Student: How does a binder cover a patch of small hydrophobic side chains and prolines when both acidic and basic residues border it? That is the problem posed by this mostly helical site on a Streptomyces Asp23/Gls24 family envelope stress response protein.

The target is: MTSQDTRRTLEGTVADAVRPLPGVAYLRPALTDLLRGAVARPVGSAGVRAVPAPDGRGWRIDVKLTTLRGHRAVDVSRAVRDVARTAARTLLEPDGTPTIEITVTVTGTL

The starting nanobody is: EVQLVESGGGVVQPGGSLRLSCAASGFTISSYIMSWVRQAPGKGPEWVSAILESGDSTYYADSVKGRFTISRDNSKNTLYLQMNSLRPEDTALYYCAKDVLPYFISRSSISSQGTLVTVSS

Computed backbone of the complex, before any changes:
């Protein structure tokens, strides 16, 4: 599996894992990510961006989401972080012990 | 080295209650998402409930919401499922599982014998 194939699979896997969590309205990229240029997003992975970690053995994963009213953003963010980390680790663990860093950004509330 | 041992199953009448336990060894349950999964006779596995690392975030399948409560005791490294208002359709072999995500059974992570719950009159 190529590094680019792994990135696409990782972004999709994380997006699918976090999307059903209570309090997650939808996933979307920040405006600054859109303005940075021509990075195409895979279908079904909007709001999740994975880049290789500096150590060459892992990934930095950014999740941008909008929360639902009636849910505390810190609670939703914590749950999303936990679920995203597990989704990434279980996908990547056959290939070693990857470094996985999750950042969750709440971009709005419905 | 990782072991999960379920207990607390049995035969109960509809409307009854049971509390399942899952003793974990070889890892610390508070560091992982922990789930209960069940398999009814002749059916595939069904995710039932999950508790995240913090213990403040719990999730339930729609079929068990309001009747089942997942919890854990980190000092005993043990996961629990309190099952109330049991129905015949809750009859299944129940497993605890490490790293099974809420609303998904995407990987073969069940490595225990489980505990049998039978709900019948």
């Amino acid at each position: 599996m190529t590094s680019q194939d792994t990135r696409r699979t990782l972004e999709g896997t994380v997006a699918d894992a976090v999307r059903p969590l209570p309090g997650v309205a939808y996933l979307r990229p920040a405006l600054t990510d859109l303005l940075r240029g021509a990075v195409a997003r895979p279908v079904g992975s909007a709001g999740v961006r994975a880049v290789p970690a500096p150590d060459g053995r892992g990934w930095r994963i950014d999740v941008k989401l909008t929360t639902l009213r009636g849910h505390r953003a810190v609670d939703v963010s914590r749950a999303v972080r936990d679920v995203a980390r597990t989704a990434a680790r279980t996908l990547l663990e056959p290939d070693g012990t990857p470094t996985i860093e999750i950042t969750v950004t709440v971009t709005g509330t419905l | 080295e990782v072991q999960l041992v379920e207990s607390g199953g049995g035969v109960v009448q509809p409307g009854g209650s049971l509390r399942l336990s899952c003793a974990a060894s070889g890892f610390t349950i508070s560091s992982y998402i922990m789930s209960w999964v069940r398999q009814a006779p002749g059916k595939g596995p069904e995710w039932v409930s999950a508790i995240l690392e913090s213990g403040d975030s719990t999730y339930y399948a729609d079929s068990v919401k309001g009747r089942f409560t997942i919890s854990r005791d980190n000092s005993k490294n043990t996961l629990y499922l309190q099952m109330n208002s049991l129905r015949p359709e809750d009859t299944a072999l129940y497993y605890c599982a490490k790293d099974v995500l809420p609303y998904f059974i995407s990987r073969s992570s069940i490595s225990s014998q489980g505990t049998l719950v039978t709900v019948s009159s």

Tutor: It has to match both shape and charge. The structures and outcomes here are all computed predictions, not measurements. Numbering runs sequentially along each chain, not by an antibody scheme, and every mutation is in the binder.

Student: If the starting design acquires Phe104 to Leu and Ile105 to Leu, which way does binding move?

Tutor: Sharply downward, the prediction says. Phe104, in the third binding loop, CDR3, rests on the target's Asp16, Ala17 and Pro20, while Ile105 has no steady contact. The variant has no reliable pose. Losing the broad ring may matter, but neither mutation is tested alone.

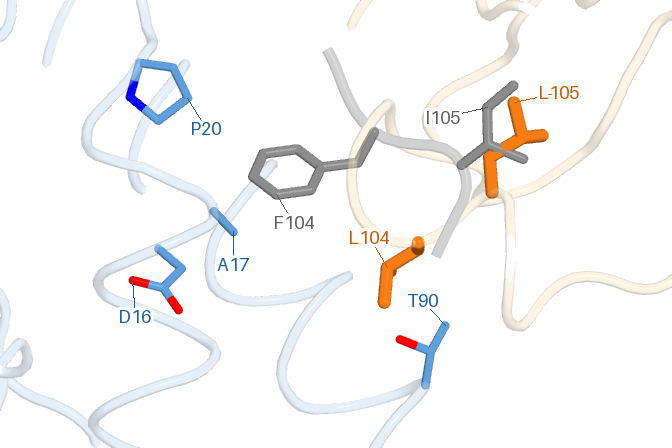
Phe104 to Leu and Ile105 to Leu overlaid on the earlier pose, with old side chains gray, new ones orange, and target Asp16, Ala17 and Pro20 blue. Each close-up shows one of several predicted models, with close polar atoms joined by dashes; only those that persist from model to model count as bonds in the text.

Student: Does the variant with Tyr32 to Phe and Leu52 to Phe enhance binding?

Tutor: No, it reduces predicted binding. Tyr32 in CDR1 lies against target Arg89, and Leu52 in CDR2 against Ala79 and Val83. One loses a hydroxyl and the other gains bulk, possibly too much, though the new contacts are uncertain.

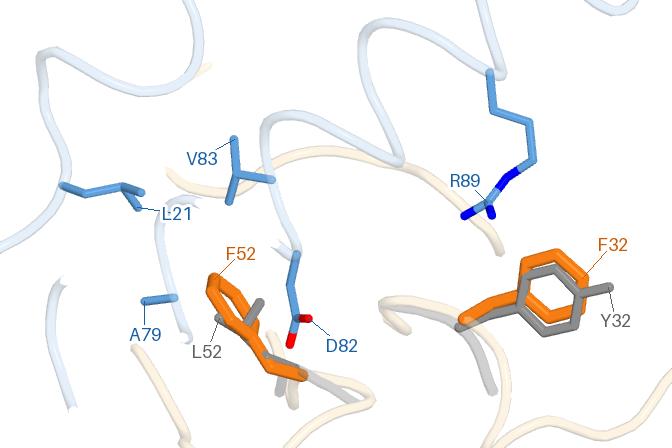
Tyr32 to Phe and Leu52 to Phe, with target Ala79, Val83 and Arg89.

Student: Do Ser54 to Asp and Pro102 to Tyr damage binding?

Tutor: They do; modelled binding suffers badly. Ser54 touches target Arg78, and Pro102 sits on Leu21 and Val83. No convincing arrangement emerges afterward. Aspartate could suit an arginine, so I suspect the exchange of a compact, rigid proline for a large ring.

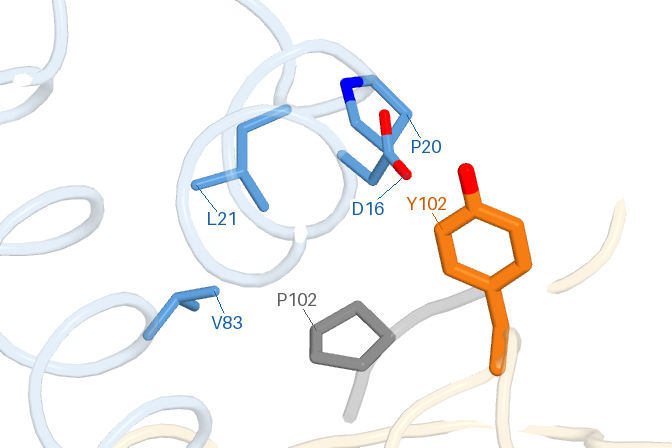
Pro102 to Tyr overlaid on the earlier pose, with target Leu21 and Val83.

Student: Is binding preserved with Leu101 to Ser and Phe104 to Tyr?

Tutor: No, it is predicted to fall steeply. Leu101 covers Val83, Thr86 and Ala87 on a target helix. Serine offers much less nonpolar surface, while tyrosine adds a hydroxyl to the ring beside target Pro20. Either could explain why the variant finds no clear placement.

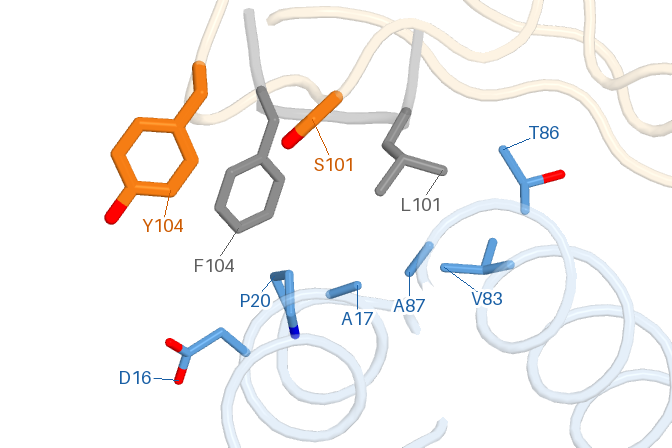
Leu101 to Ser and Phe104 to Tyr on the earlier pose, with target Pro20, Val83, Thr86 and Ala87.

Student: Suppose the design takes Ile33 to Val and Leu101 to Asp. Where does binding go?

Tutor: Far down, by the computation. Both original residues contact target Val83 and Thr86, and neither replacement can be placed reliably. Valine shortens one side chain, and aspartate would probably pay heavily to shed water against this surface.

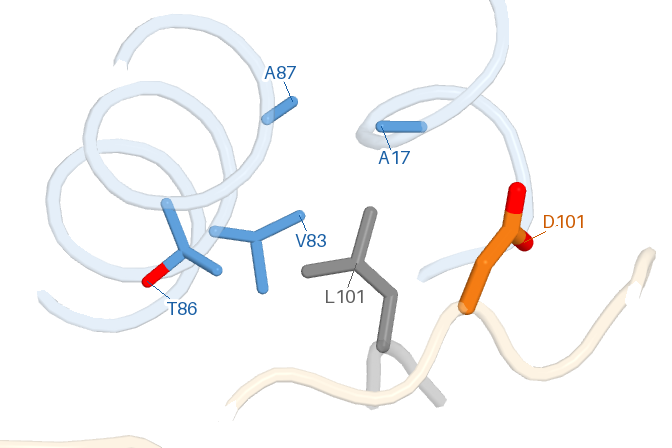
Leu101 to Asp on the earlier pose, with target Val83, Thr86 and Ala87.

Student: Do Tyr59 to Phe and Pro102 to Ile strengthen binding?

Tutor: No, expected binding is much weaker. Tyr59, at the edge of CDR2, meets Leu21 and Pro22 in a target loop, and Pro102 shares Leu21. Both replacements are hydrophobic, yet the pose becomes doubtful, suggesting that the hydroxyl or proline's particular shape matters.

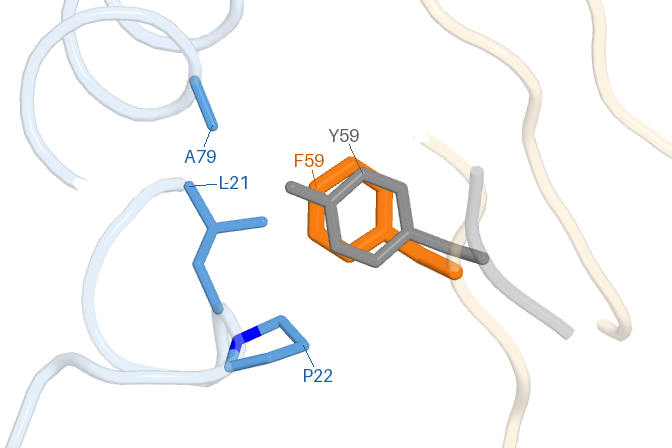
Tyr59 to Phe, with target Leu21 and Pro22.

Student: Is there any harm in Leu52 to His with Leu101 to Asn?

Tutor: Yes, a large predicted loss. Between them, these leucines cover the target helix at Ala79, Val83, Thr86 and Ala87. Polar replacements probably suit its methyl groups poorly, although there is no trustworthy structure to confirm that.

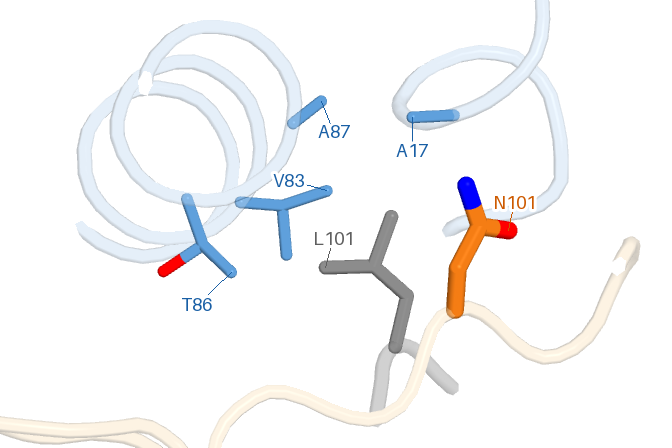
Leu101 to Asn on the earlier pose, with target Val83, Thr86 and Ala87.

Student: Does binding survive Tyr32 to Leu and Tyr59 to His?

Tutor: It is greatly reduced in the prediction. The tyrosines lean on target Arg89 and on Leu21 and Pro22, respectively. Leucine lacks a flat face, and histidine is smaller and more polar, so both may cover less, but their contacts are unresolved.

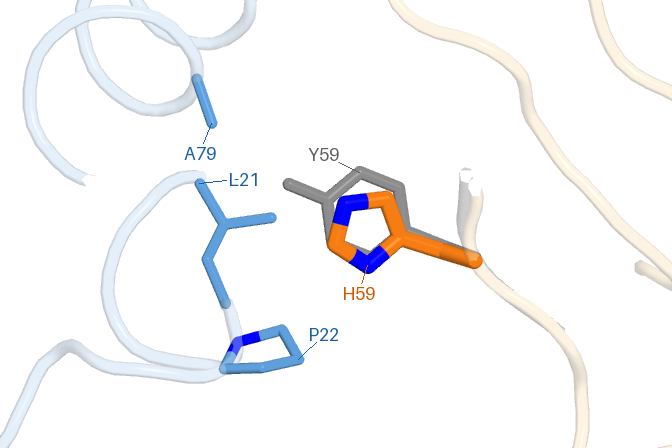
Tyr59 to His on the earlier pose, with target Leu21 and Pro22.

Student: Which direction would Ser54 to Asn and Leu101 to Val take binding?

Tutor: Steeply downward, as modelled. The old contacts with target Arg78 and around Val83 give way to an uncertain pose. Valine is hydrophobic but shorter, so reach may count at position 101. Every replacement there comes with another mutation, however.

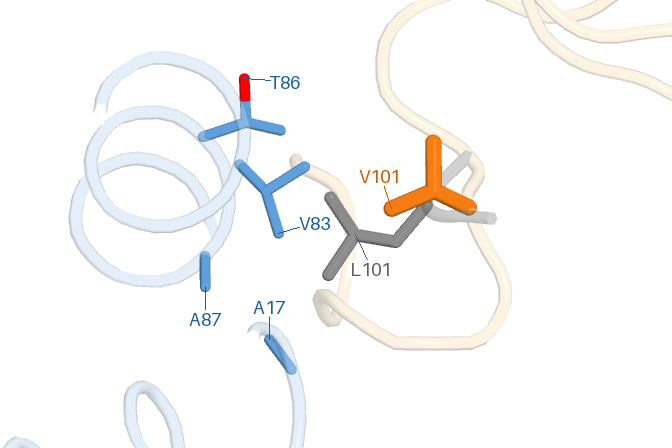
Leu101 to Val on the earlier pose, with target Val83, Thr86 and Ala87.

Student: Does the variant with Ser57 to Ile and Tyr103 to Ile bind better?

Tutor: No, it is predicted to bind worse. Ser57 only grazes target Ala79, whereas Tyr103 lies on Pro20 and Pro22. Aromatic rings pair well with prolines, so losing this one is a plausible cause, though the variant's placement is unclear.

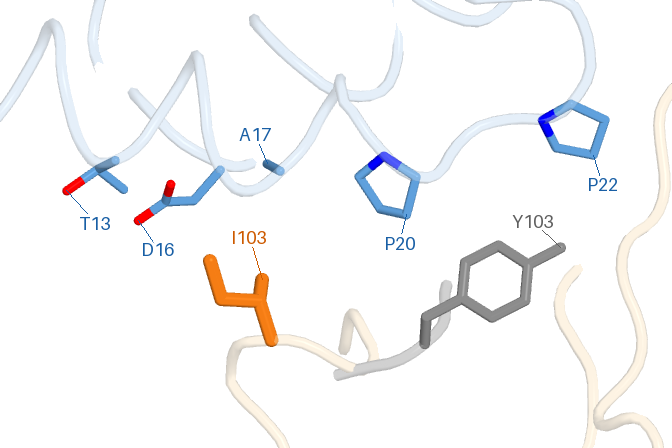
Tyr103 to Ile on the earlier pose, with target Pro20 and Pro22.

Student: Do Gly55 to Asp and Ser57 to Ile damage binding?

Tutor: They don't; predicted binding improves greatly, and this becomes the best design so far. Where serine skimmed target Ala79, Ile57 presses against both Arg78 and Ala79. Asp55 has no steady contact, and binder Lys98 now sits near the like-charged target Arg89. Added packing may explain the gain, but the two mutations share the credit. The result also points toward position 103 as the previous variant's problem.

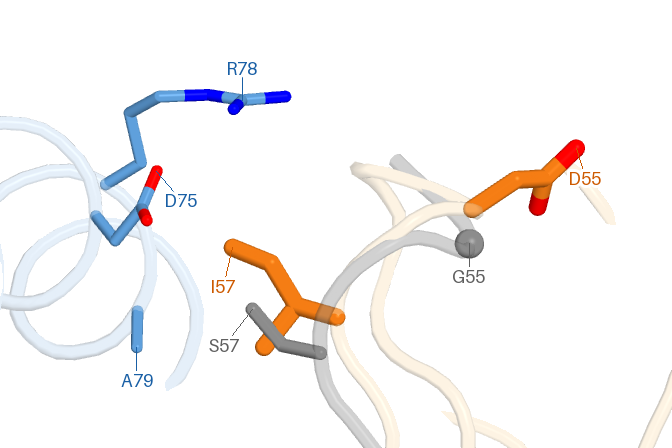
Gly55 to Asp and Ser57 to Ile, with target Asp75, Arg78 and Ala79.

Student: With those two carried forward, is binding preserved after Glu53 to Asn and Tyr59 to Asp?

Tutor: No, computed binding drops a long way. Glu53 forms a salt bridge with target Arg85 while lying close to the acidic Asp82. The variant, which has no dependable pose, gives up that charge and replaces the ring on target Leu21 and Pro22 with a carboxylate, probably a poor partner for them.

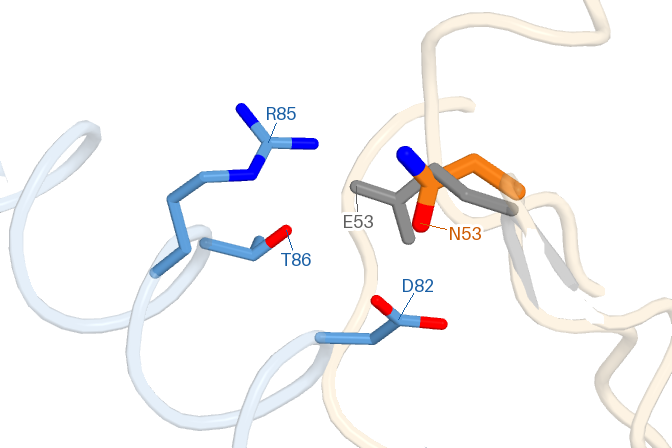
Glu53 to Asn on the earlier pose, with target Asp82 and Arg85.

Student: If the best design so far acquires Ile57 to Asp and Pro102 to Asn, how does binding move?

Tutor: It is expected to fall sharply. Ile57 rests on target Arg78 and Ala79, and Pro102 on Leu21 and Val83. The new contacts cannot be established, but making both polar probably costs packing in two loops at once.

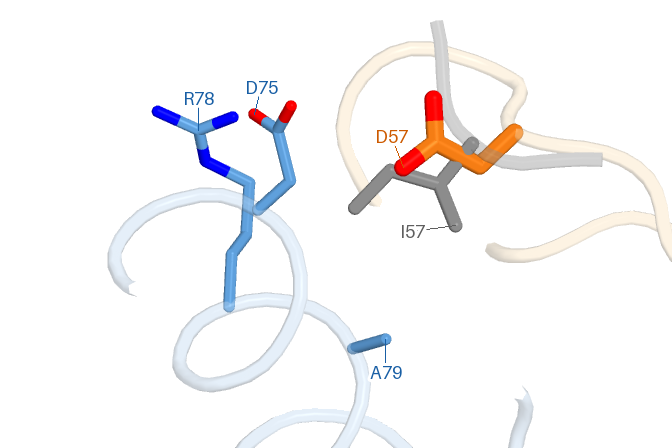
Ile57 to Asp, with target Asp75, Arg78 and Ala79.

Student: Do Tyr32 to Phe and Pro102 to Ser enhance binding?

Tutor: No, they reduce predicted binding severely. The ring that meets target Arg89 is retained, but the proline on Leu21 and Val83 goes, and the pose is unsettled. Aromatic, aliphatic and polar replacements of Pro102 all accompany large losses, suggesting that it shapes CDR3, although none is tested alone.

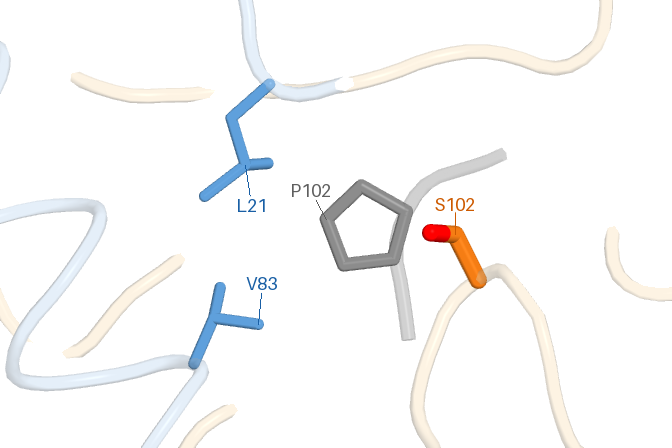
Pro102 to Ser, with target Leu21 and Val83.

Student: Does binding suffer with Glu53 to Pro and Asp56 to Gly?

Tutor: It doesn't; modelled binding improves, and both mutations are kept. Glu53 and Asp56 form salt bridges with target Arg85 and Arg78, but also lie near target Asp82 and Asp75, respectively. Pro53 still touches Asp82, while Gly56 has no steady contact. Relief of repulsion may outweigh the lost bridges, or the loop may favor a new shape. Elsewhere, Leu101 gains target Ala17, Leu52 loses Asp82, and Ile57 loses Ala79.

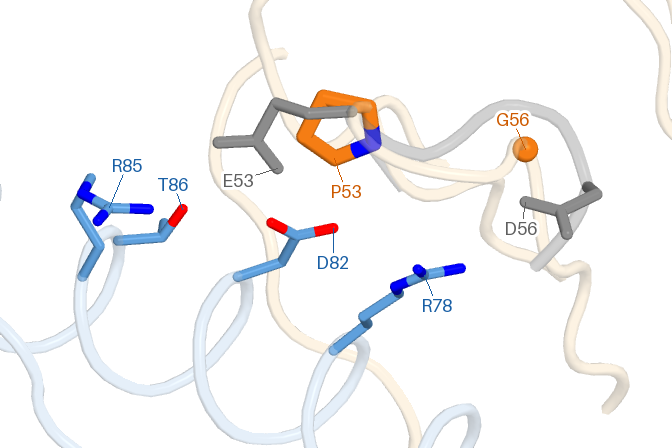
Glu53 to Pro and Asp56 to Gly, with target Arg78, Asp82 and Arg85.

Student: Is binding preserved on adding Tyr103 to Phe and Phe104 to Met?

Tutor: Preserved and improved, according to the prediction, so both stay. Phe103 keeps target Pro20 and Pro22 and adds Leu21, which binder Pro102 releases. Phe104 by now only brushes target Asp16, whereas Met104 settles on Ala17. A less polar ring and a flexible neighbor may fit better, but their effects cannot be separated.

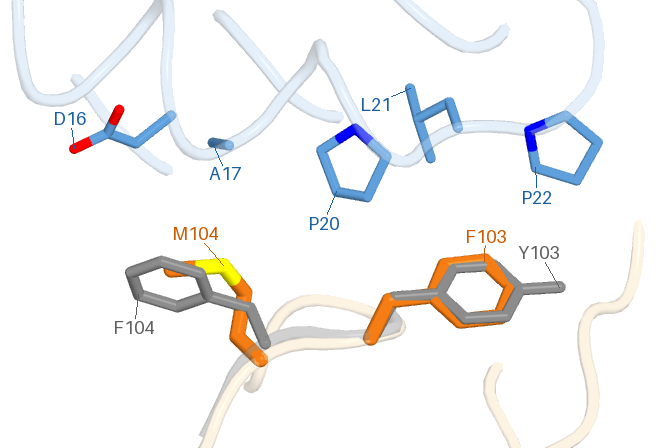
Tyr103 to Phe and Phe104 to Met, with target Asp16, Ala17, Pro20, Leu21 and Pro22.

Student: Which design is best overall?

Tutor: The one combining Glu53 to Pro, Gly55 to Asp, Asp56 to Gly, Ser57 to Ile, Tyr103 to Phe and Phe104 to Met. It is predicted to bind far better than the start, with a confidently modelled interface.

Its sequence is: EVQLVESGGGVVQPGGSLRLSCAASGFTISSYIMSWVRQAPGKGPEWVSAILPSDGITYYADSVKGRFTISRDNSKNTLYLQMNSLRPEDTALYYCAKDVLPFMISRSSISSQGTLVTVSS

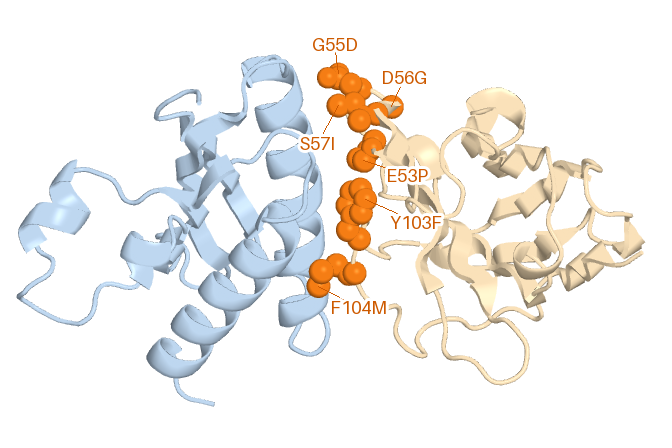
The whole final complex, with the target pale blue, the binder pale orange, and side chains that differ from the start as orange spheres.

Student: So what does this target want from a binder?

Tutor: The predictions favor a closely fitted hydrophobic center. Binder Ile33, Leu52, Leu101 and Pro102 cover target Ala79, Val83, Thr86 and Ala87. The rings of Tyr59 and Phe103 lie along the target loop from Pro20 to Pro22, and flexible Met104 reaches Ala17.

Around that center, they favor carefully placed polar groups. Binder Asp99 forms a salt bridge with target Arg89, which Tyr32 also touches. In the final design, Ser54 hydrogen bonds to target Asp82, with uncharged Pro53 alongside, and Asp55 pairs with target Arg78 despite nearby Asp75. Ile57 arrives with a large gain but is not among the final contacts, so its lasting role is unclear.

The predictions disfavor variants that shorten Leu101 or make it polar, replace Pro102 or Tyr59, or remove the ring at position 103. They also suggest weighing each salt bridge against the like charges beside it. Because the mutations all come in pairs, these preferences for single positions remain inferences.